Designing a minibinder against Arp2/3 complex subunit 3

A tryptophan on one helix is the landmark of this site, with a pair of phenylalanines and a pair of tyrosines on another completing an aromatic surface. The target is actin-related protein 2/3 complex subunit 3 from Protostomia, and the binder has 66 residues. Every structure here is predicted, and every binding call is computed from those models rather than measured.

Target sequence: DIIDETLYYFKANVFFRTYEVKSEVDRVLIYITLYVTECLKKLQRCSNKNQGLQEMYTLAISRFDIPGEAGFPLNAVYARPNSSTEAELMRQYLQQLRQEVGIRVCERVFSGEDGKPNKWWLCFAKKKFMDKSLSGPGQ

Starting binder: SRKEELYARQAEVGQLALEFYKQLVKEIKENKSLSKSEKKRQIREAGVDFLDFMEIVKNMVDKLLQ

A model of the two together, with the target as the first chain:
């Protein structure tokens, strides 16, 4: 699925810094990649998987922008919703996506034999994919 | 050409990853809170992670060239 594929290529995609948007799948991949970077920023302060899962849930339900809102980093490539109903569906979709990604990235970060966070994953917490970020307005 | 740009980018990414691997190994060796056996295990894990990363980069370049 798209989440697992994005996580498989995450570290390499971060080094390339740019990605051509050719389809809807590319838009989802880019969003997931930006979100994983935010996940890693939180996970670098976590000592174990259970703490990481709690932090990922908190991040997923925190306020976030959707296409059309000023803080959304991918407005150039995402179509804004055409109605309040479509906006609500998009928000529910993205919140579910964020929750699923958070669980899966946390599982990968803490998959090592000692239960400690994998340093290769965490080093990418400071990389900006396509010079964008989901961490705040104006990035 | 695009092919030449992707291979050049692959080489650049490989150099950055090698530098990161070397720095990680150095930090492990200098970590006084780790036993000798834990250092050996973590260095081995870092090497596996580096090789896995390079294979992922190769697969991504192959995919982009199709």
């Amino acid at each position: 699925d798209i989440i697992d594929e994005t996580l498989y290529y995450f570290k390499a995609n971060v080094f390339f810094r740019t990605y051509e948007v050719k389809s809807e799948v590319d838009r989802v991949l880019i969003y997931i990649t930006l979100y994983v970077t935010e996940c890693l920023k939180k996970l670098q302060r976590c000592s174990n998987k259970n703490q990481g899962l709690q932090e990922m849930y908190t991040l997923a339900i925190s306020r976030f922008d959707i296409p059309g809102e000023a803080g959304f980093p991918l407005n150039a490539v995402y179509a804004r919703p055409n109605s309040s109903t479509e906006a609500e569906l998009m928000r529910q979709y993205l919140q579910q996506l964020r929750q699923e990604v958070g669980i899966r990235v946390c599982e990968r970060v803490f998959s090592g034999e000692d239960g400690k966070p994998n340093k290769w994953w965490l080093c990418f917490a400071k990389k900006k994919f396509m010079d964008k970020s989901l961490s705040g307005p104006g990035q | 050409s695009r092919k030449e740009e992707l291979y050049a980018r692959q080489a650049e990414v490989g150099q950055l990853a090698l530098e990161f691997y070397k720095q990680l190994v150095k930090e492990i060796k200098e970590n006084k809170s780790l036993s000798k056996s834990e250092k050996k295990r973590q260095i081995r894990e870092a090497g596996v992670d580096f090789l896995d990363f390079m294979e992922i980069v190769k697969n991504m370049v192959d995919k982009l060239l199709q």

The binder's first helix initially sets Arg9, Val13 and Leu16 against the target's Phe15/Phe16 pair, and Phe20 against target Trp120 and Cys123. Its second helix brings Asp49, Phe50 and Phe53 to that tryptophan, then runs past target Tyr8 and Tyr9. Each candidate carries substitutions in the parent, meaning the best binder so far.

1. Alanine goes in place of Val13, a first-helix residue resting on target Phe15 and Phe16. The predicted binding call is unchanged relative to the parent, so valine stays. Alanine only grazes Phe15, while binder Val57 gains packing against Phe16, which may offset the loss.

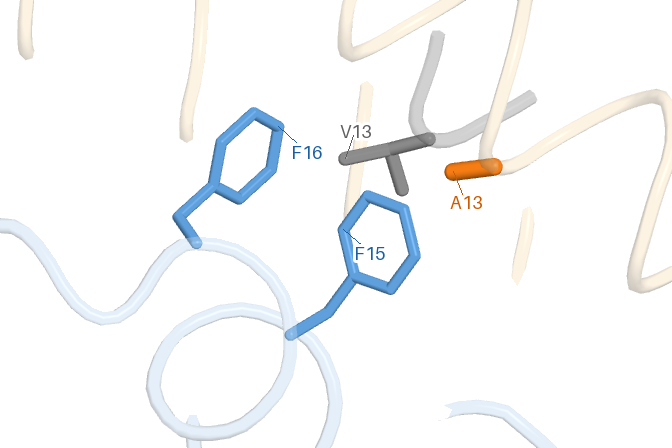
Alanine in place of Val13 beside target Phe15 and Phe16, with the old side chain gray, the new one orange and target residues blue. Each close-up shows one of several predicted models, with close polar atoms joined by dashes; the description keeps to bonds found in a majority of the models.

2. Aspartate goes in place of Ala46, which sits on the second helix without a consistent target contact. This variant is predicted to bind more tightly than the parent and replaces it. Asp46 hydrogen-bonds to target Trp120, and binder Tyr21 and Lys63 gain packing against target Trp120 and Tyr9, respectively. Binder Arg41 loses its salt bridge to target Asp114, and binder Phe53 loses some packing. Giving the indole NH an acceptor plausibly outweighs those losses.

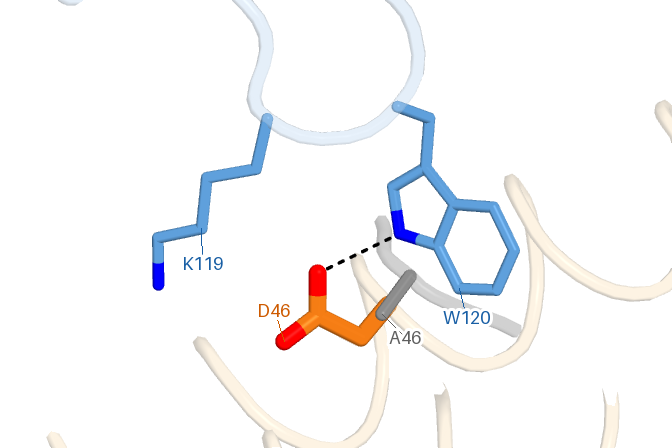
Aspartate in place of Ala46, with target Lys119 and Trp120.

3. This candidate combines glutamate in place of Gln10, alanine in place of Asp46 and asparagine in place of Asp49. Gln10, on the first helix, skims target Phe16, while Asp46 hydrogen-bonds to target Trp120 and Asp49 lies against it. The prediction flags the set as probably far looser than the parent, and it is dropped. No reliable bound arrangement emerges. Removing both carboxylates near the tryptophan is a reasonable suspect, but the three effects cannot be separated here.

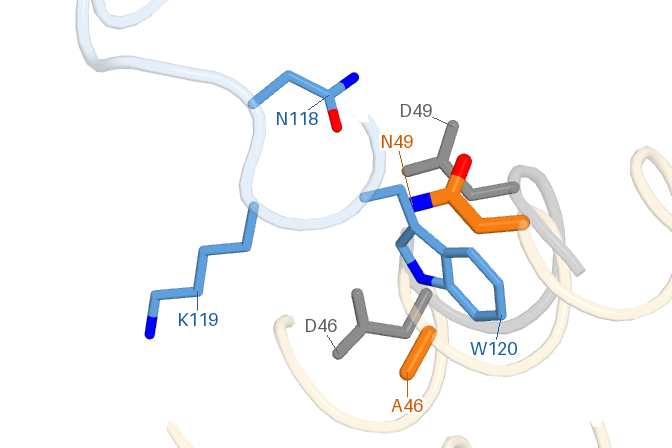
Asparagine in place of Asp49 and alanine in place of Asp46, with target Asn118, Lys119 and Trp120.

4. Phenylalanine goes in place of Val13, which in this parent leans on target Phe15. The predicted consequence is greatly weakened binding. The model cannot place the variant with confidence. Since alanine is tolerated here, the likely trouble is a ring too large for the space.

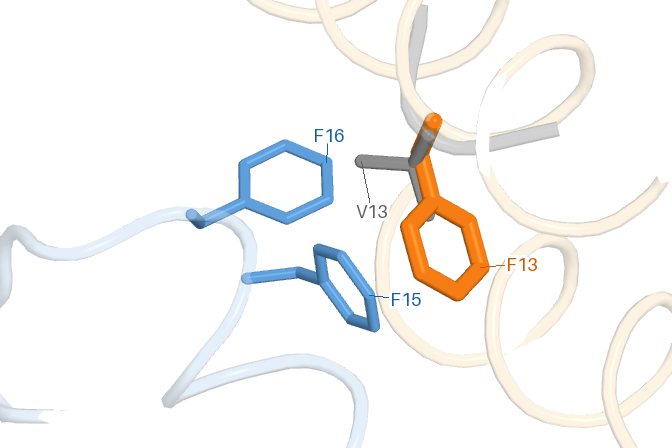
Phenylalanine in place of Val13, overlaid on the parent's pose beside target Phe15 and Phe16.

5. Isoleucine goes in place of Asp49, a second-helix neighbor of target Trp120. In modelled binding, this is a large regression from the parent. There is no trustworthy pose to inspect, though a branched hydrocarbon may be a poor match for the polar edge of the site around target Asn118.

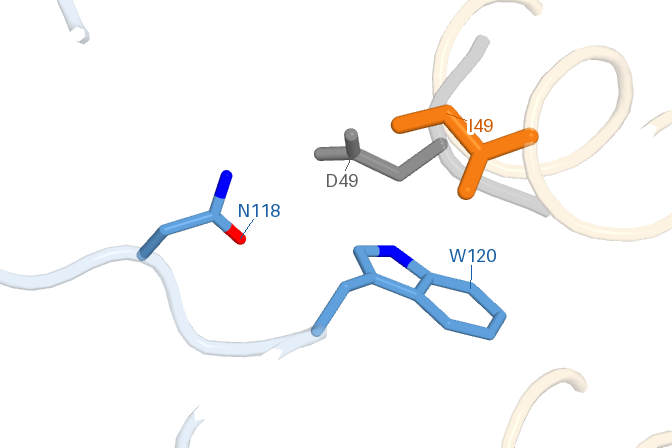
Isoleucine in place of Asp49, with target Asn118 and Trp120.

6. Tryptophan goes in place of Val57, which lightly contacts target Ala12 and Phe16 from the second helix. Relative to the parent, the substitution is predicted to strongly disfavor complex formation. The bound geometry is uncertain, but light contact need not mean spare room, and an indole probably crowds the facing helices.

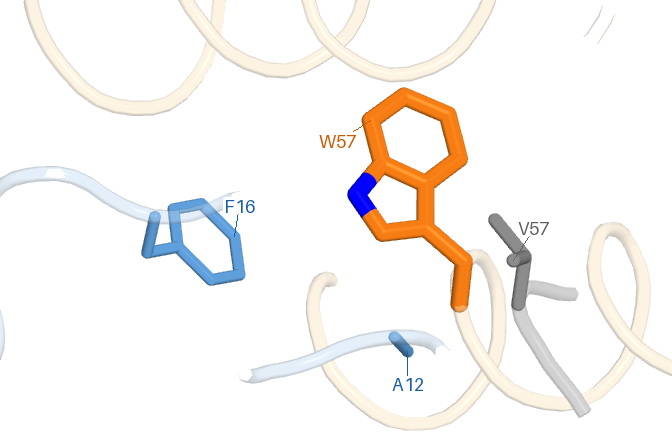
Tryptophan in place of Val57, with target Ala12 and Phe16.

7. Lysine goes in place of Arg9, a first-helix residue that hydrogen-bonds to the backbone of target Phe15 and Phe16 and lies against Phe16. The computed binding call is improved, and Lys9 joins Asp46 in the parent. Lysine keeps the Phe15 backbone bond and the Phe16 packing, while binder Asp49 regains a hydrogen bond to target Asn118 seen in the starting design. The slimmer side chain may let the binder seat better, despite giving up a backbone bond.

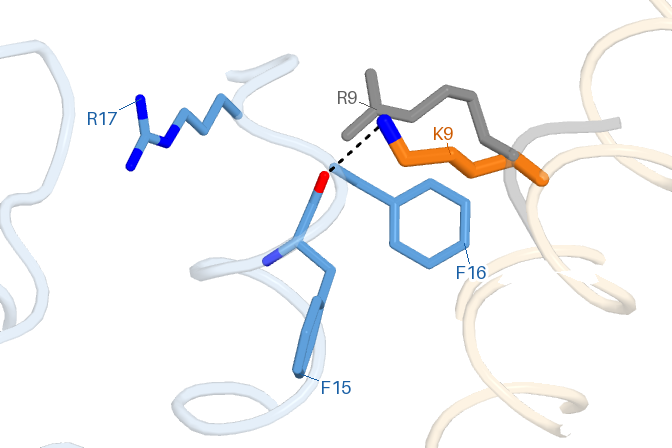
Lysine in place of Arg9, with target Phe15, Phe16 and Arg17.

8. Lysine goes in place of Gln23, a first-helix residue with no lasting hold on the target. This variant is expected to bind about as tightly as the parent, so glutamine stays. Lysine finds no regular partner either, which suggests the position lies outside the working interface.

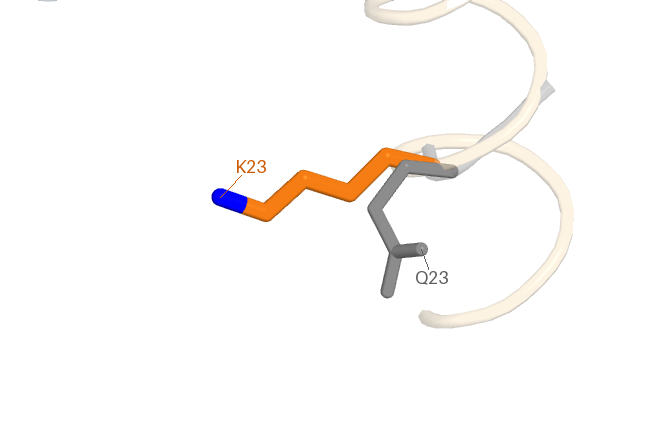
Lysine in place of Gln23, with no target residue near enough to draw.

9. Methionine goes in place of Phe50, whose ring meets target Trp120 from the second helix. The model flags this as probably much looser than the parent. Methionine still reaches the tryptophan, but the hydrogen bond from binder Asp49 to target Asn118 disappears. A flexible chain presumably supports this region less well than a flat, rigid ring.

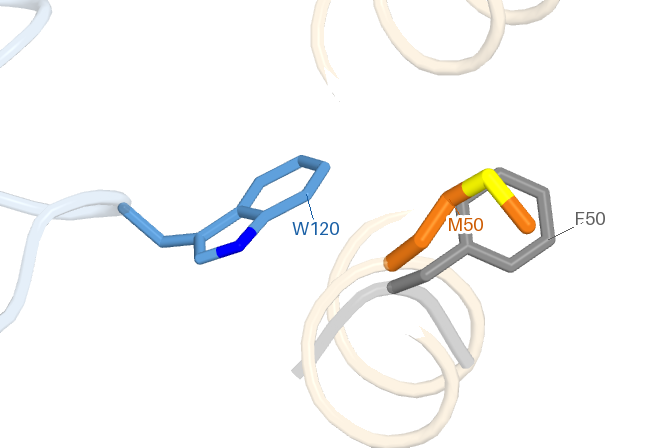
Methionine in place of Phe50, with target Trp120.

10. Asparagine alone goes in place of Asp49, which now hydrogen-bonds to target Asn118 as well as touching Trp120. The computed consequence is sharply weakened binding. The tryptophan contact survives, but the hydrogen bond does not, and the loss of a like-charge approach between binder Glu45 and target Glu113 brings no rescue. Because asparagine is nearly the same size as aspartate, the carboxylate itself seems to matter.

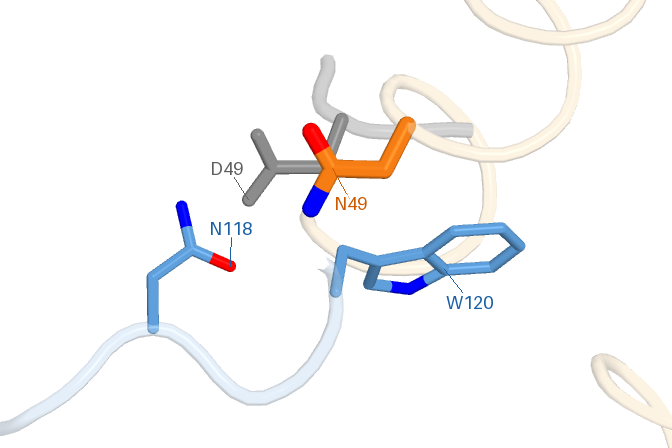
Asparagine in place of Asp49, with target Asn118 and Trp120.

11. Leucine goes in place of Asp49, the same partner of target Asn118 and Trp120. Predicted binding shows a steep regression from the parent. As with asparagine, the tryptophan packing remains, while both the hydrogen bond and the close approach of the two glutamates vanish. Taken together, isoleucine, asparagine and leucine suggest that filling this space cannot replace a charged acceptor.

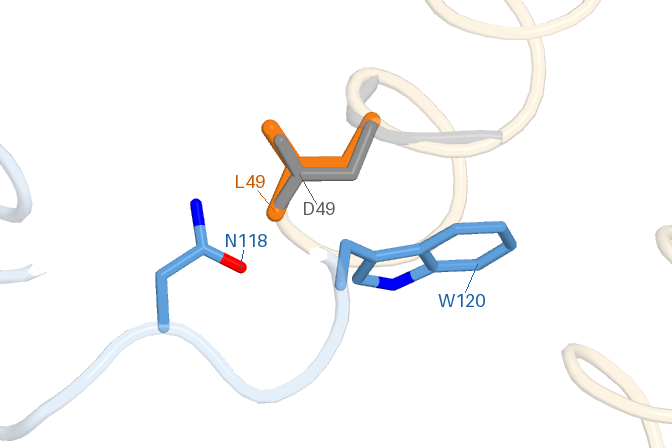
Leucine in place of Asp49, with target Asn118 and Trp120.

12. Proline goes in place of Leu6, which just reaches target Phe16 from early in the first helix. Relative to the parent, this seems to heavily disfavor complex formation in the model. No dependable pose results. Proline lacks a backbone NH and probably distorts the helix that presents binder Lys9 and Val13.

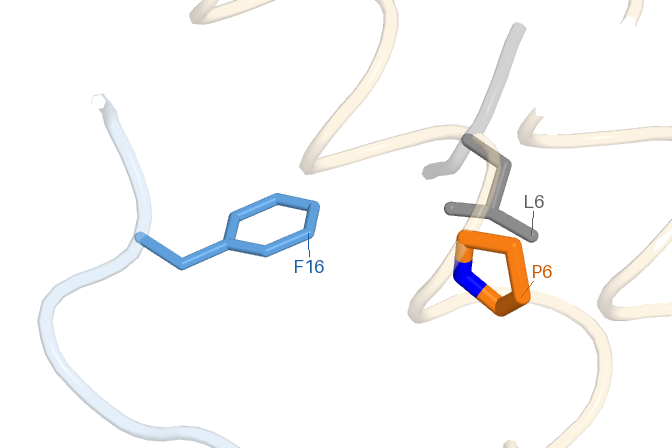
Proline in place of Leu6, with target Phe16.

13. Glutamate goes in place of Leu16, a first-helix residue now only brushing target Phe15. The predicted binding call is much weakened relative to the parent. Glutamate makes glancing contact with target Phe15 and Phe129, so the contacts alone explain little. The cost may come from partly burying a charge among nonpolar rings.

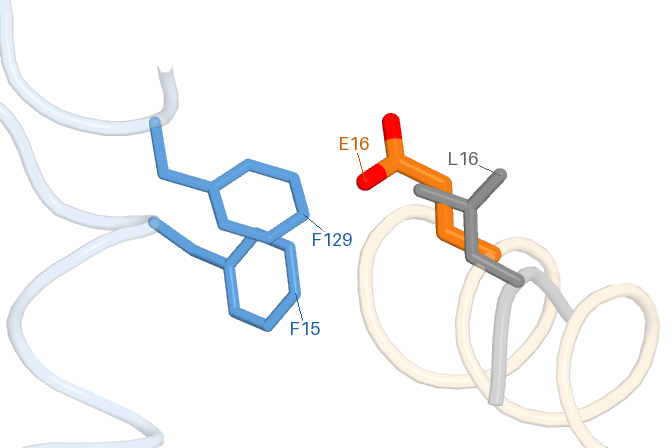
Glutamate in place of Leu16, with target Phe15 and Phe129.

14. Arginine goes in place of Val13, which sits against both target Phe15 and Phe16. This variant is predicted to bind far less tightly than the parent. Arginine retains Phe15, but it and binder Lys9 and Val57 all lack the earlier packing against Phe16, and binder Asp49 loses its bond to target Asn118. As with phenylalanine here, excess bulk is the likely cause.

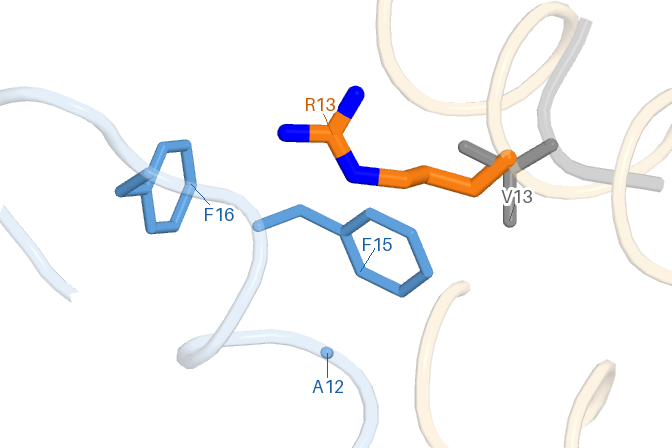
Arginine in place of Val13, with target Ala12, Phe15 and Phe16.

15. Histidine goes in place of Glu55, a second-helix residue at the fringe of target Tyr8. The calculation flags it as probably looser than the parent, so glutamate stays. Histidine makes the same faint contact, leaving no clear structural explanation for the decline.

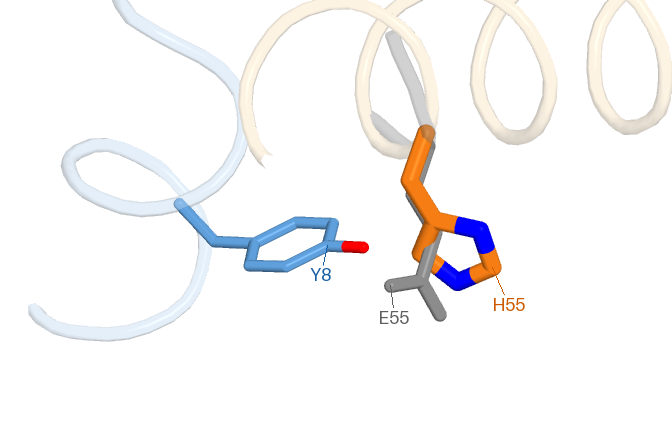
Histidine in place of Glu55, with target Tyr8.

16. This candidate has histidine in place of Tyr21, asparagine in place of Leu24 and valine in place of Ile56. Tyr21 and Leu24 meet target Trp120 from the first helix, while Ile56 meets target Tyr8 and Tyr9 from the second. The predicted consequence is strengthened binding, and all three carry forward. His21 and Val56 preserve their predecessors' packing, whereas Asn24 only skims target Lys119 and Trp120. Binder Ala17 and Asp46 gain packing against the tryptophan, although binder Glu38 approaches the like-charged target Asp114. Smaller side chains may allow a closer fit, but no single substitution can take the credit.

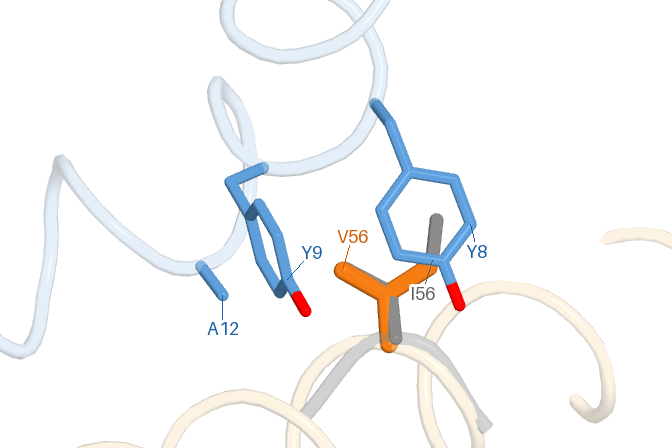
Valine in place of Ile56, with target Tyr8, Tyr9 and Ala12.

17. This candidate puts arginine in place of Lys9, alanine in place of Asp46 and isoleucine in place of Val56. Lys9 engages the target's Phe15 backbone and phenylalanine pair, Asp46 bonds to and lies against target Trp120, and Val56 touches target Tyr8 and Tyr9. Computed binding shows a major regression from the parent. Arg9 keeps the backbone bond and Phe16 packing, and Ile56 keeps both tyrosines, but Ala46 hardly reaches Trp120. Binder His21 loses its tryptophan packing and binder Arg41 its salt bridge to target Asp114. A new hydrogen bond from binder Asn24 to target Lys119 and relief of the like-charge contact at binder Glu38 do not compensate. The result agrees with candidates 2 and 7, though each reversal's share is unknown.

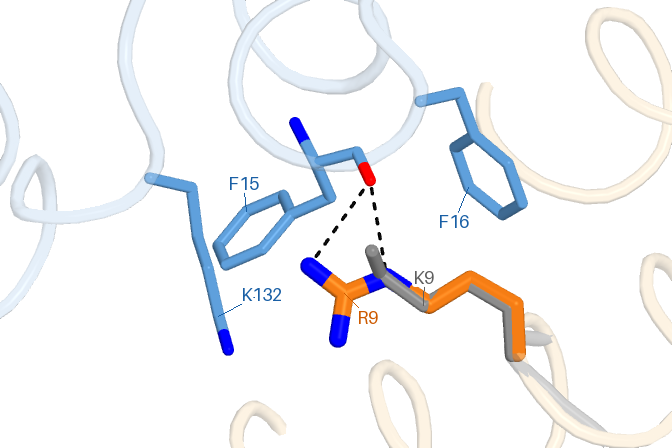
Arginine in place of Lys9, with target Phe15, Phe16 and Lys132.

The best design overall is candidate 16, predicted to bind far better than the starting binder. It carries Lys9, His21, Asn24, Asp46 and Val56, and its interface is modelled with confidence.

Final binder: SRKEELYAKQAEVGQLALEFHKQNVKEIKENKSLSKSEKKRQIREDGVDFLDFMEVVKNMVDKLLQ

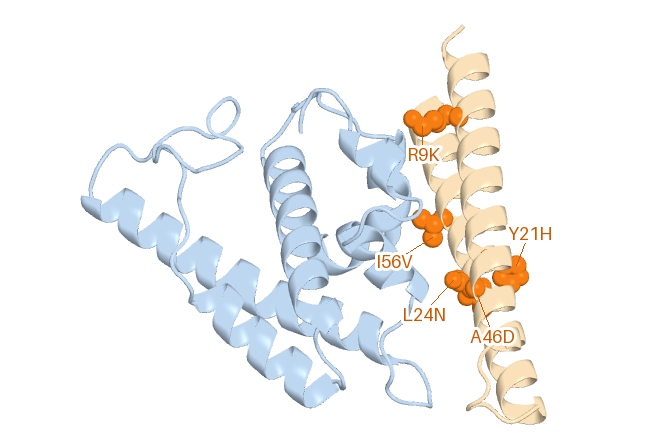
The whole final complex, with the target pale blue, the binder pale orange and side chains that differ from the start as orange spheres.

The predictions favor a binder that surrounds target Trp120 with both rings and carboxylates. Binder Phe20, Phe50 and Phe53 supply aromatic packing, helped by Ala17 and His21, while Asp46 accepts a hydrogen bond. Position 49 prefers aspartate to every alternative tried, even though its bond to target Asn118 comes and goes and is not among the final contacts.

At target Phe15 and Phe16, the models favor lysine at binder position 9, a small nonpolar residue at 13 and valine over tryptophan at 57, with binder Met60, Val61 and Leu64 also covering Phe16. Binder Val56 packs against the target tyrosines, and binder Asn59 hydrogen-bonds to Tyr8. Around the rim, binder Glu27, Arg41 and Lys63 form salt bridges with target Lys119, Asp114 and Glu5, respectively, though no candidate tests them directly.

The binder changes to avoid, on these predictions, are bulk at 13 or 57, loss of the carboxylate at 46 or 49, methionine for the ring at 50, glutamate at 16, proline at 6 and, less severely, histidine at 55.